Fitting a minibinder to the helices of KhpA

A surface that mixes greasy and charged side chains asks two things of a binder: cover the hydrocarbon, and leave each charge with either water or a partner. This site on KhpA, an RNA-binding protein from the Patescibacteria group, is such a surface, with isoleucines and valines lying among lysines, asparagines and an arginine along its helices.

The target sequence: MKQVLSYILENILDEGTDFKVEEEEQDGNLAFKIYAPKEQVGKIIGKSGRTINSMKNILKIKAVKENKRVDVQVFEKEA

The starting design, a helical minibinder of 73 residues: QNEYLTEKEYEENLKAFLEAGENPPMAAIVAFASLAYAEYLRNGSEKIIKEIEKRMSKKSRKKFRKLMKLLLQ

The predicted pose of the binder on its target:
Amino acid sequence: MKQVLSYILENILDEGTDFKVEEEEQDGNLAFKIYAPKEQVGKIIGKSGRTINSMKNILKIKAVKENKRVDVQVFEKEA
Amino acid sequence: QNEYLTEKEYEENLKAFLEAGENPPMAAIVAFASLAYAEYLRNGSEKIIKEIEKRMSKKSRKKFRKLMKLLLQ
């Protein structure tokens, strides 16, 4: 799942963007935390949330196959 | 309805597929991959994968194929 998310982010963010994806798992609950520069967060969300929702949906499909639940959150990287 | 996509999610992905030109944005490519992956998990068919690939430029098709590879591994 982390590799899928990272690939999508590489294709939507500007080349060389320093982003981070953290994965945490507890009791079949997967949490992905995306950290990106302030000026790049809007690209991750996308118009009307379409981009972030598409990422959440594709991860949910894989999570259902693995009998897990998934959540994705986006954060600004702070100085 | 199936256990991989809600009806609303299916409609959104299908609309993105029908509206896309040969150079879809990354969000649309992700939606196409969701449709293809859900169908593959449901019945093992690669038919939707191949149909989606036919509609895209070489550049977009490469991104879609990489995404499907990561999902299927």
């Amino acid at each position: 799942m982390k590799q899928v998310l990272s690939y999508i982010l590489e294709n939507i963010l500007d080349e060389g963007t320093d982003f981070k994806v953290e994965e945490e798992e507890q009791d079949g609950n997967l949490a992905f935390k995306i950290y990106a520069p302030k000026e790049q967060v809007g690209k991750i969300i996308g118009k009307s949330g379409r981009t972030i929702n598409s990422m959440k949906n594709i991860l949910k499909i894989k999570a259902v196959k693995e009998n897990k639940r998934v959540d994705v959150q986006v954060f600004e990287k702070e100085a | 309805q199936n256990e991989y996509l809600t009806e609303k999610e299916y409609e959104e992905n299908l609309k993105a597929f029908l509206e896309a030109g040969e150079n879809p944005p990354m969000a649309a490519i992700v939606a196409f991959a969701s449709l293809a992956y859900a169908e593959y998990l449901r019945n093992g068919s690669e038919k939707i994968i191949k149909e989606i690939e036919k509609r895209m430029s070489k550049k977009s098709r490469k991104k879609f194929r990489k995404l499907m590879k990561l999902l299927l591994q």

All the structures and binding effects described here are computed, and none is measured at the bench. Each mutant is compared with the parent sequence, meaning the best design so far, and every swap is in the binder.

The first mutant combines E9S, Y37D, L41W and L67Y, and it scores far below the parent sequence. No reliable complex is predicted. In the parent, binder L67 lies against target Y7, I8 and I58, while binder Y37 and L41 cover target I61, K62 and K65. Crowding these patches with large rings, or bringing in a carboxylate, could spoil the fit, but no single swap can be blamed.

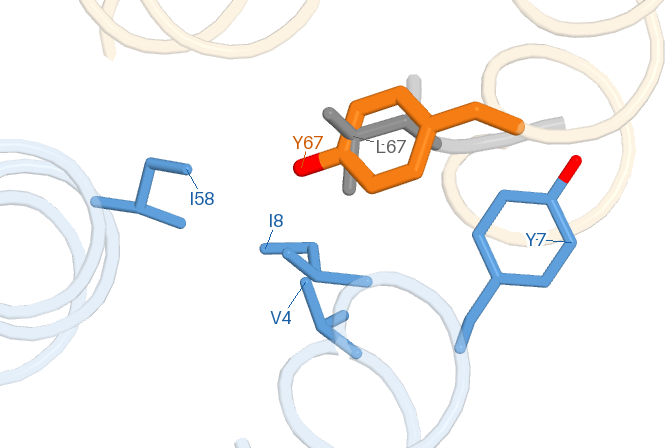
The L67Y swap, with the old side chain in gray, the new one in orange, and target V4, Y7, I8 and I58 in blue. These views use one predicted model apiece and draw its polar contacts as dashes; a bond that most other predictions lack is treated as absent in the text.

With M26I, A27N, S34L and K66Y, predicted binding is reduced. M26, in the binder's second helix, reaches target Y7, I8, N11 and I12, whereas isoleucine keeps only N11 and I12. The new L34 settles against target N57, I58 and I61, but other contacts with target I58 and V64 disappear. The shorter reach at position 26 is one plausible cost, and the parent stays.

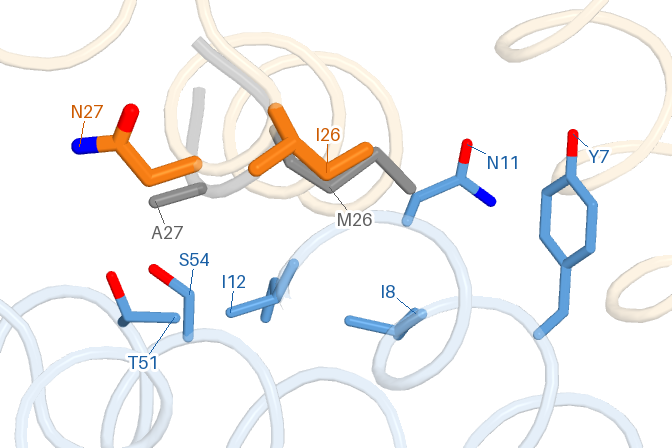
M26I and A27N beside target Y7, I8, N11, I12, T51 and S54.

Y37F leaves predicted binding essentially unchanged. Either ring rests on target I61 and K62 from the second helix, so the tyrosine hydroxyl appears to add little. The parent keeps Y37.

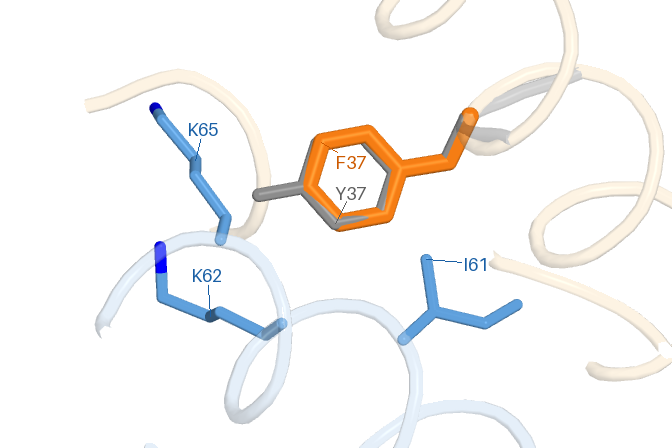
Y37F with target I61, K62 and K65.

K66D, in the fourth helix, scores about level with the parent sequence and is not kept. Aspartate stays against target Y7, as lysine does, and adds a hydrogen bond to it. Such a bond may gain little because both partners could otherwise bond to water.

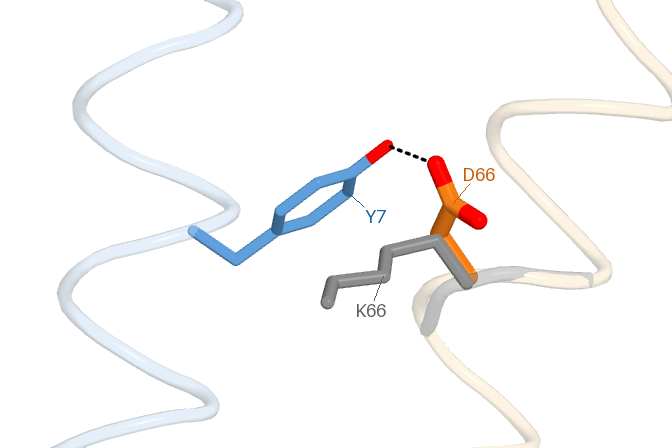
K66D next to target Y7.

A mutant carrying V30A, K66E, L71K and Q73I is predicted to bind far more weakly, and the model cannot place it with confidence. In the parent, binder V30 meets target I8, S54 and I58, binder L71 meets target V4 and I58, and binder Q73 hydrogen bonds to target Q3. Shrinking one hydrophobic side chain and charging another probably undermines the patch around target I58, though the swaps are not tested separately.

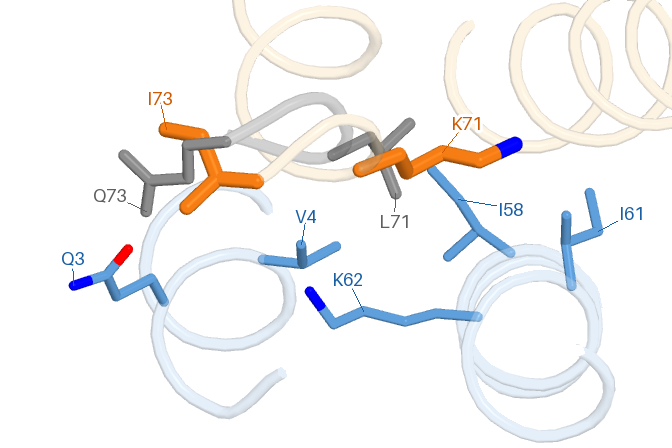
L71K and Q73I with target Q3, V4, I58, I61 and K62.

Q1S, L18E, A27T and I48R together improve predicted binding, and this mutant becomes the parent sequence. Among them, only position 27 has a consistent partner, target T51, which both alanine and threonine touch. Elsewhere, binder Q73 gains a backbone hydrogen bond to target K62, and binder E3 loses contact with target V64. Threonine may suit its polar neighbor, but the swaps away from the interface could matter as much.

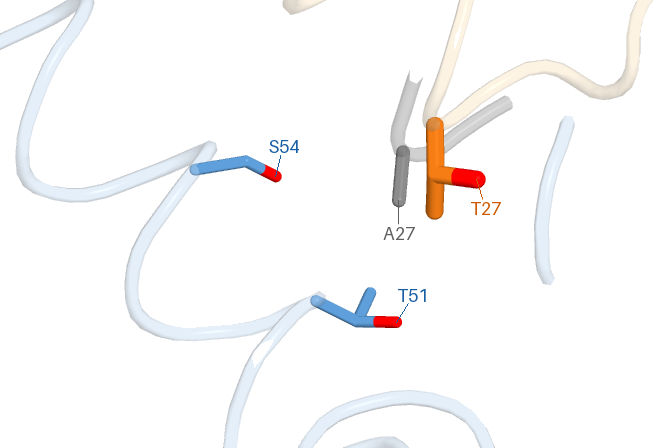
A27T near target T51 and S54.

A28D scores above the parent sequence and is carried forward. Neither alanine nor aspartate holds a lasting contact from this spot in the second helix, so the contacts do not explain the gain. Attraction between the new negative charge and nearby target R50 is a reasonable guess.

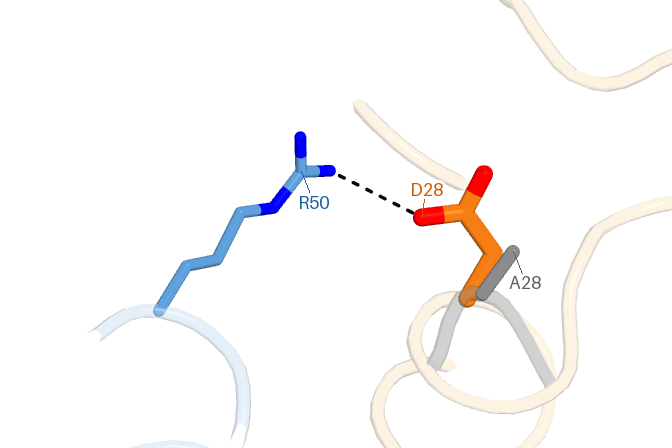
A28D and target R50.

With E3P, in the binder's opening loop, the design is predicted to bind more weakly. The glutamate's contact with target V64 comes and goes between predictions but is present in this parent, and proline only grazes that residue. Proline also restricts the backbone, which may hold the loop in a less suitable shape. E3 stays.

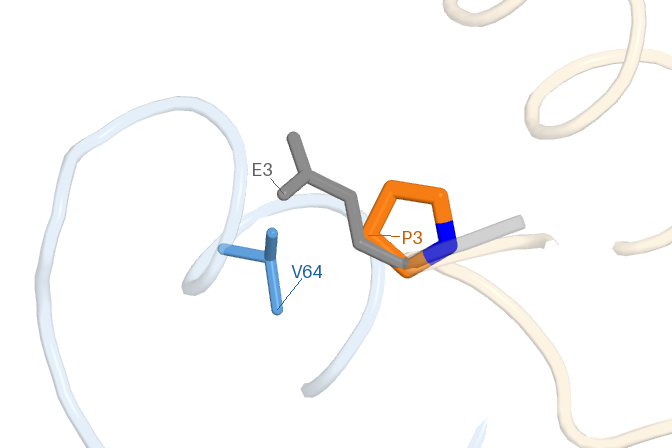
E3P beside target V64.

Predicted binding holds about steady with E12A. This position in the first helix has no regular partner on the target before or after, which fits the lack of effect, and the swap is dropped.

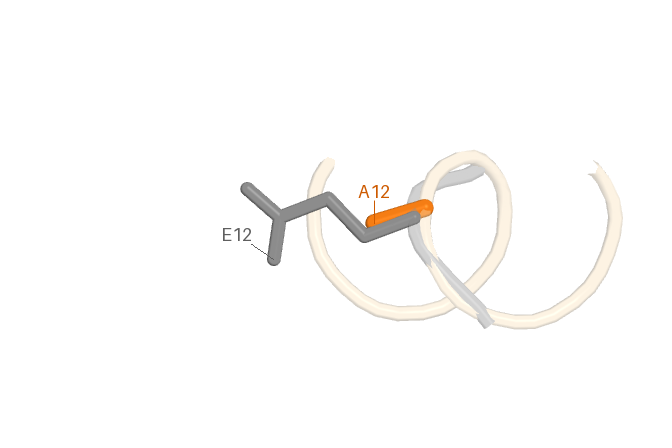
E12A, with no target residue close enough to be drawn.

The combination of Y4L, K66N, L67D and L71N scores far below the parent sequence. It yields no trustworthy bound structure, so only the old contacts offer clues. Binder Y4 covers target I61 and V64, and binder L67 and L71 between them cover target V4, Y7, I8 and I58. Aspartate and asparagine would have to shed water to sit on that largely nonpolar surface, a likely part of the loss.

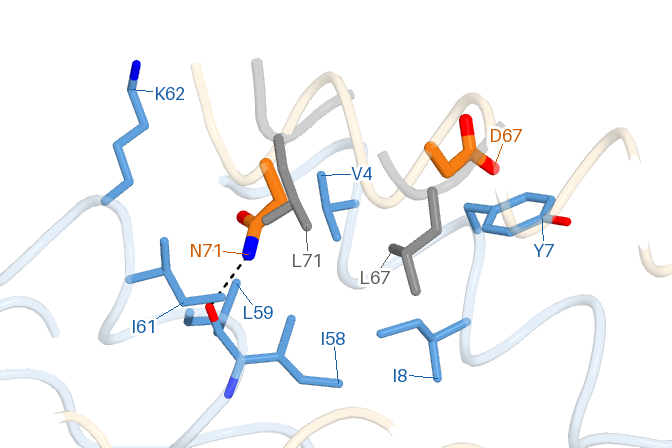
L71N and L67D among target V4, Y7, I8, I58, L59, I61 and K62.

Y37L makes no clear difference to predicted binding. Leucine keeps the contact with target I61 but gives up target K62, and binder L67 slips away from target I58. Taken with Y37F, this suggests that a sizable hydrophobic group on target I61 is enough, aromatic or not. Tyrosine remains in the parent.

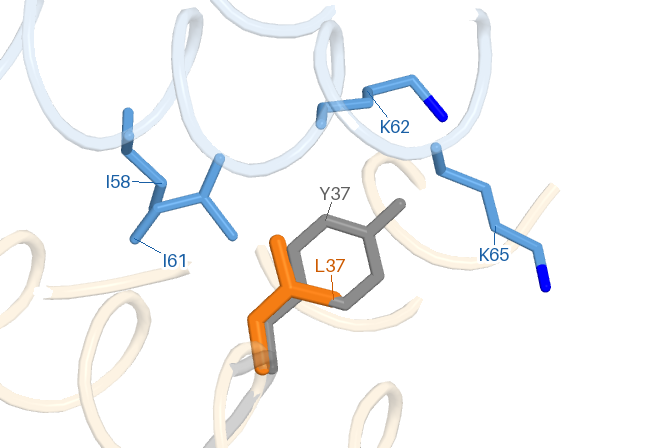
Y37L with target I58, I61, K62 and K65.

L41R, one turn further along the second helix, reduces predicted binding and is set aside. Leucine lies along target K65, while arginine moves to target I61, perhaps repelled by the lysine's like charge. Binder V30 and L67 both lose target I58, and a new hydrogen bond from binder E9 to target N57 apparently does not compensate.

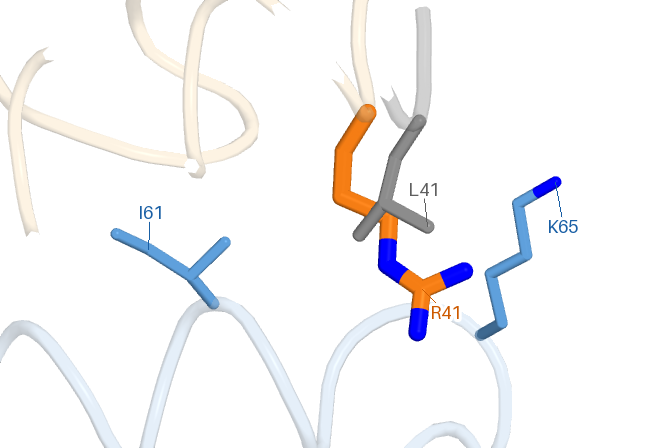
L41R near target I61 and K65.

K66Y scores much the same as the parent sequence, which keeps its lysine. Tyrosine leans on target Y7 just as lysine does. Since positive, negative and aromatic side chains fare alike here, position 66 seems to be a tolerant edge of the interface.

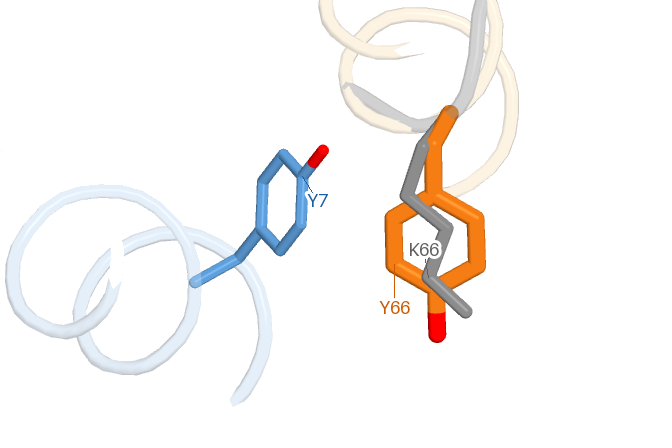
K66Y beside target Y7.

For the mutant with Y4L, E9S, A33M and L70V, predicted binding is greatly reduced. Leucine at position 4 loses the tyrosine's hold on target I61 and V64, and valine at 70 keeps target Q3 and V4 but no longer reaches target Y7. The new M33 presses on target I58, while binder V30 loses that residue and binder M26 loses target Y7 and I8. Shorter side chains and added central bulk may both disturb the fit, and none of the swaps is kept.

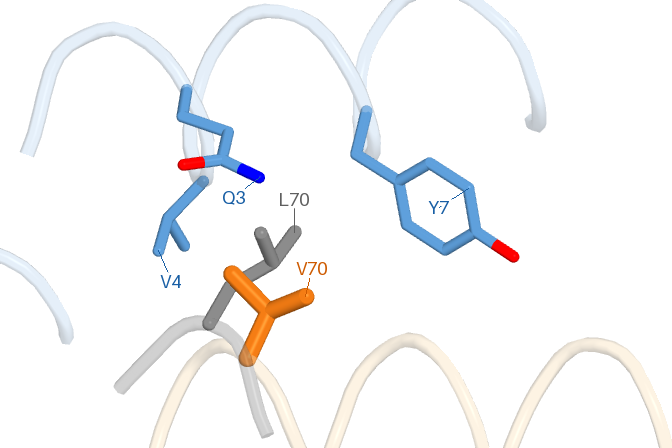
L70V with target Q3, V4 and Y7.

M26T is predicted to bind much more weakly than the parent sequence. Methionine spans target Y7, I8, N11 and I12, but threonine retains only N11. The neighbors rearrange too: binder T27 trades target T51 for I12, and binder V30 trades target I58 for M55. As with the earlier isoleucine, a short, branched side chain seems unable to reach across this patch, so M26 stays.

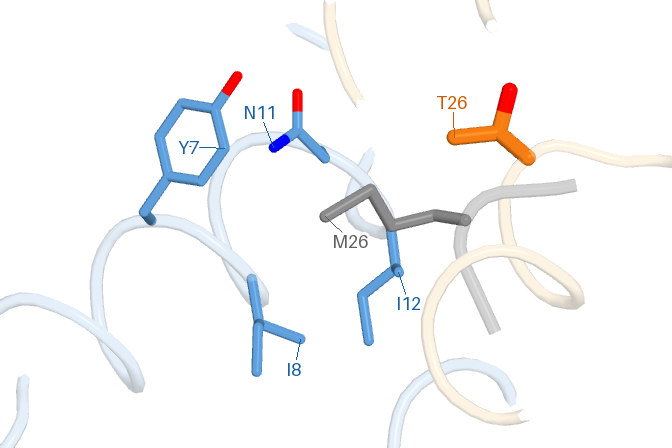
M26T with target Y7, I8, N11 and I12.

A31I scores above the parent sequence and replaces it. Alanine has no persistent contact from this position in the second helix, and isoleucine only brushes target R50 and S54. A turn away, however, binder T27 now rests against target R50 and hydrogen bonds to target T51. The benefit may therefore be indirect, with the larger side chain helping to seat this end of the helix.

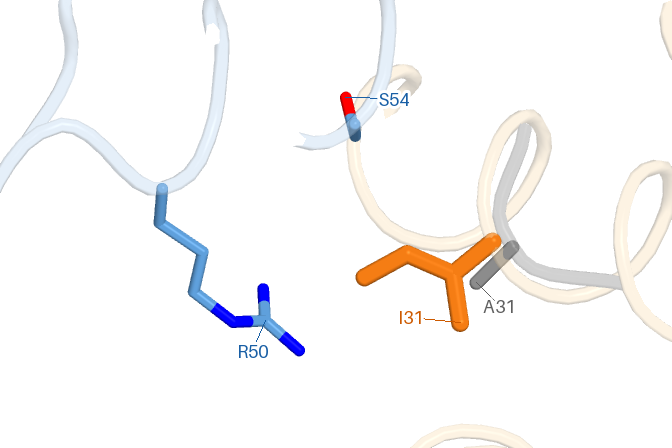
A31I near target R50 and S54.

That mutant is the best design overall. It carries Q1S, L18E, A27T, A28D, A31I and I48R, and it scores far above the starting design. Its confidently predicted interface includes salt bridges from binder D28 to target R50 and from binder E9 to target K60.

The final sequence: SNEYLTEKEYEENLKAFEEAGENPPMTDIVIFASLAYAEYLRNGSEKRIKEIEKRMSKKSRKKFRKLMKLLLQ

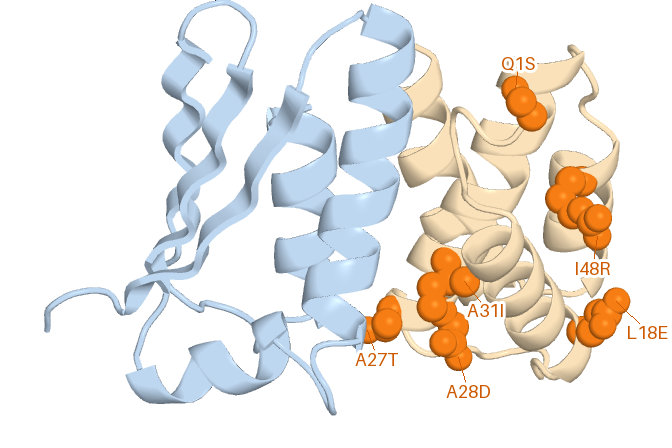
The whole final complex, with the target in pale blue, the binder in pale orange, and side chains that differ from the start as orange spheres.

The predictions favor a binder that keeps a broad hydrophobic cover over KhpA's helices. The clearest case is a long, flexible, nonpolar side chain at binder position 26, reaching target Y7, I8, N11 and I12. Binder V30, L67, L70 and L71 extend that cover over target V4 and I58, and binder Y4 and L5 lie over target I61, although these residues are changed only in groups or, for L5, not at all. Leucine is preferred to arginine at position 41, beside target K65. Position 37 accepts tyrosine, phenylalanine or leucine, and position 66 tolerates very different chemistry.

Near target R50, T51 and S54, the predictions favor aspartate at binder position 28 and isoleucine at 31, with less direct support for a hydrogen-bonding threonine at 27. They disfavor shortening M26, putting proline at position 3, placing a positive charge against target K65, and combinations that bring charged or polar side chains into the leucine patch facing target I58.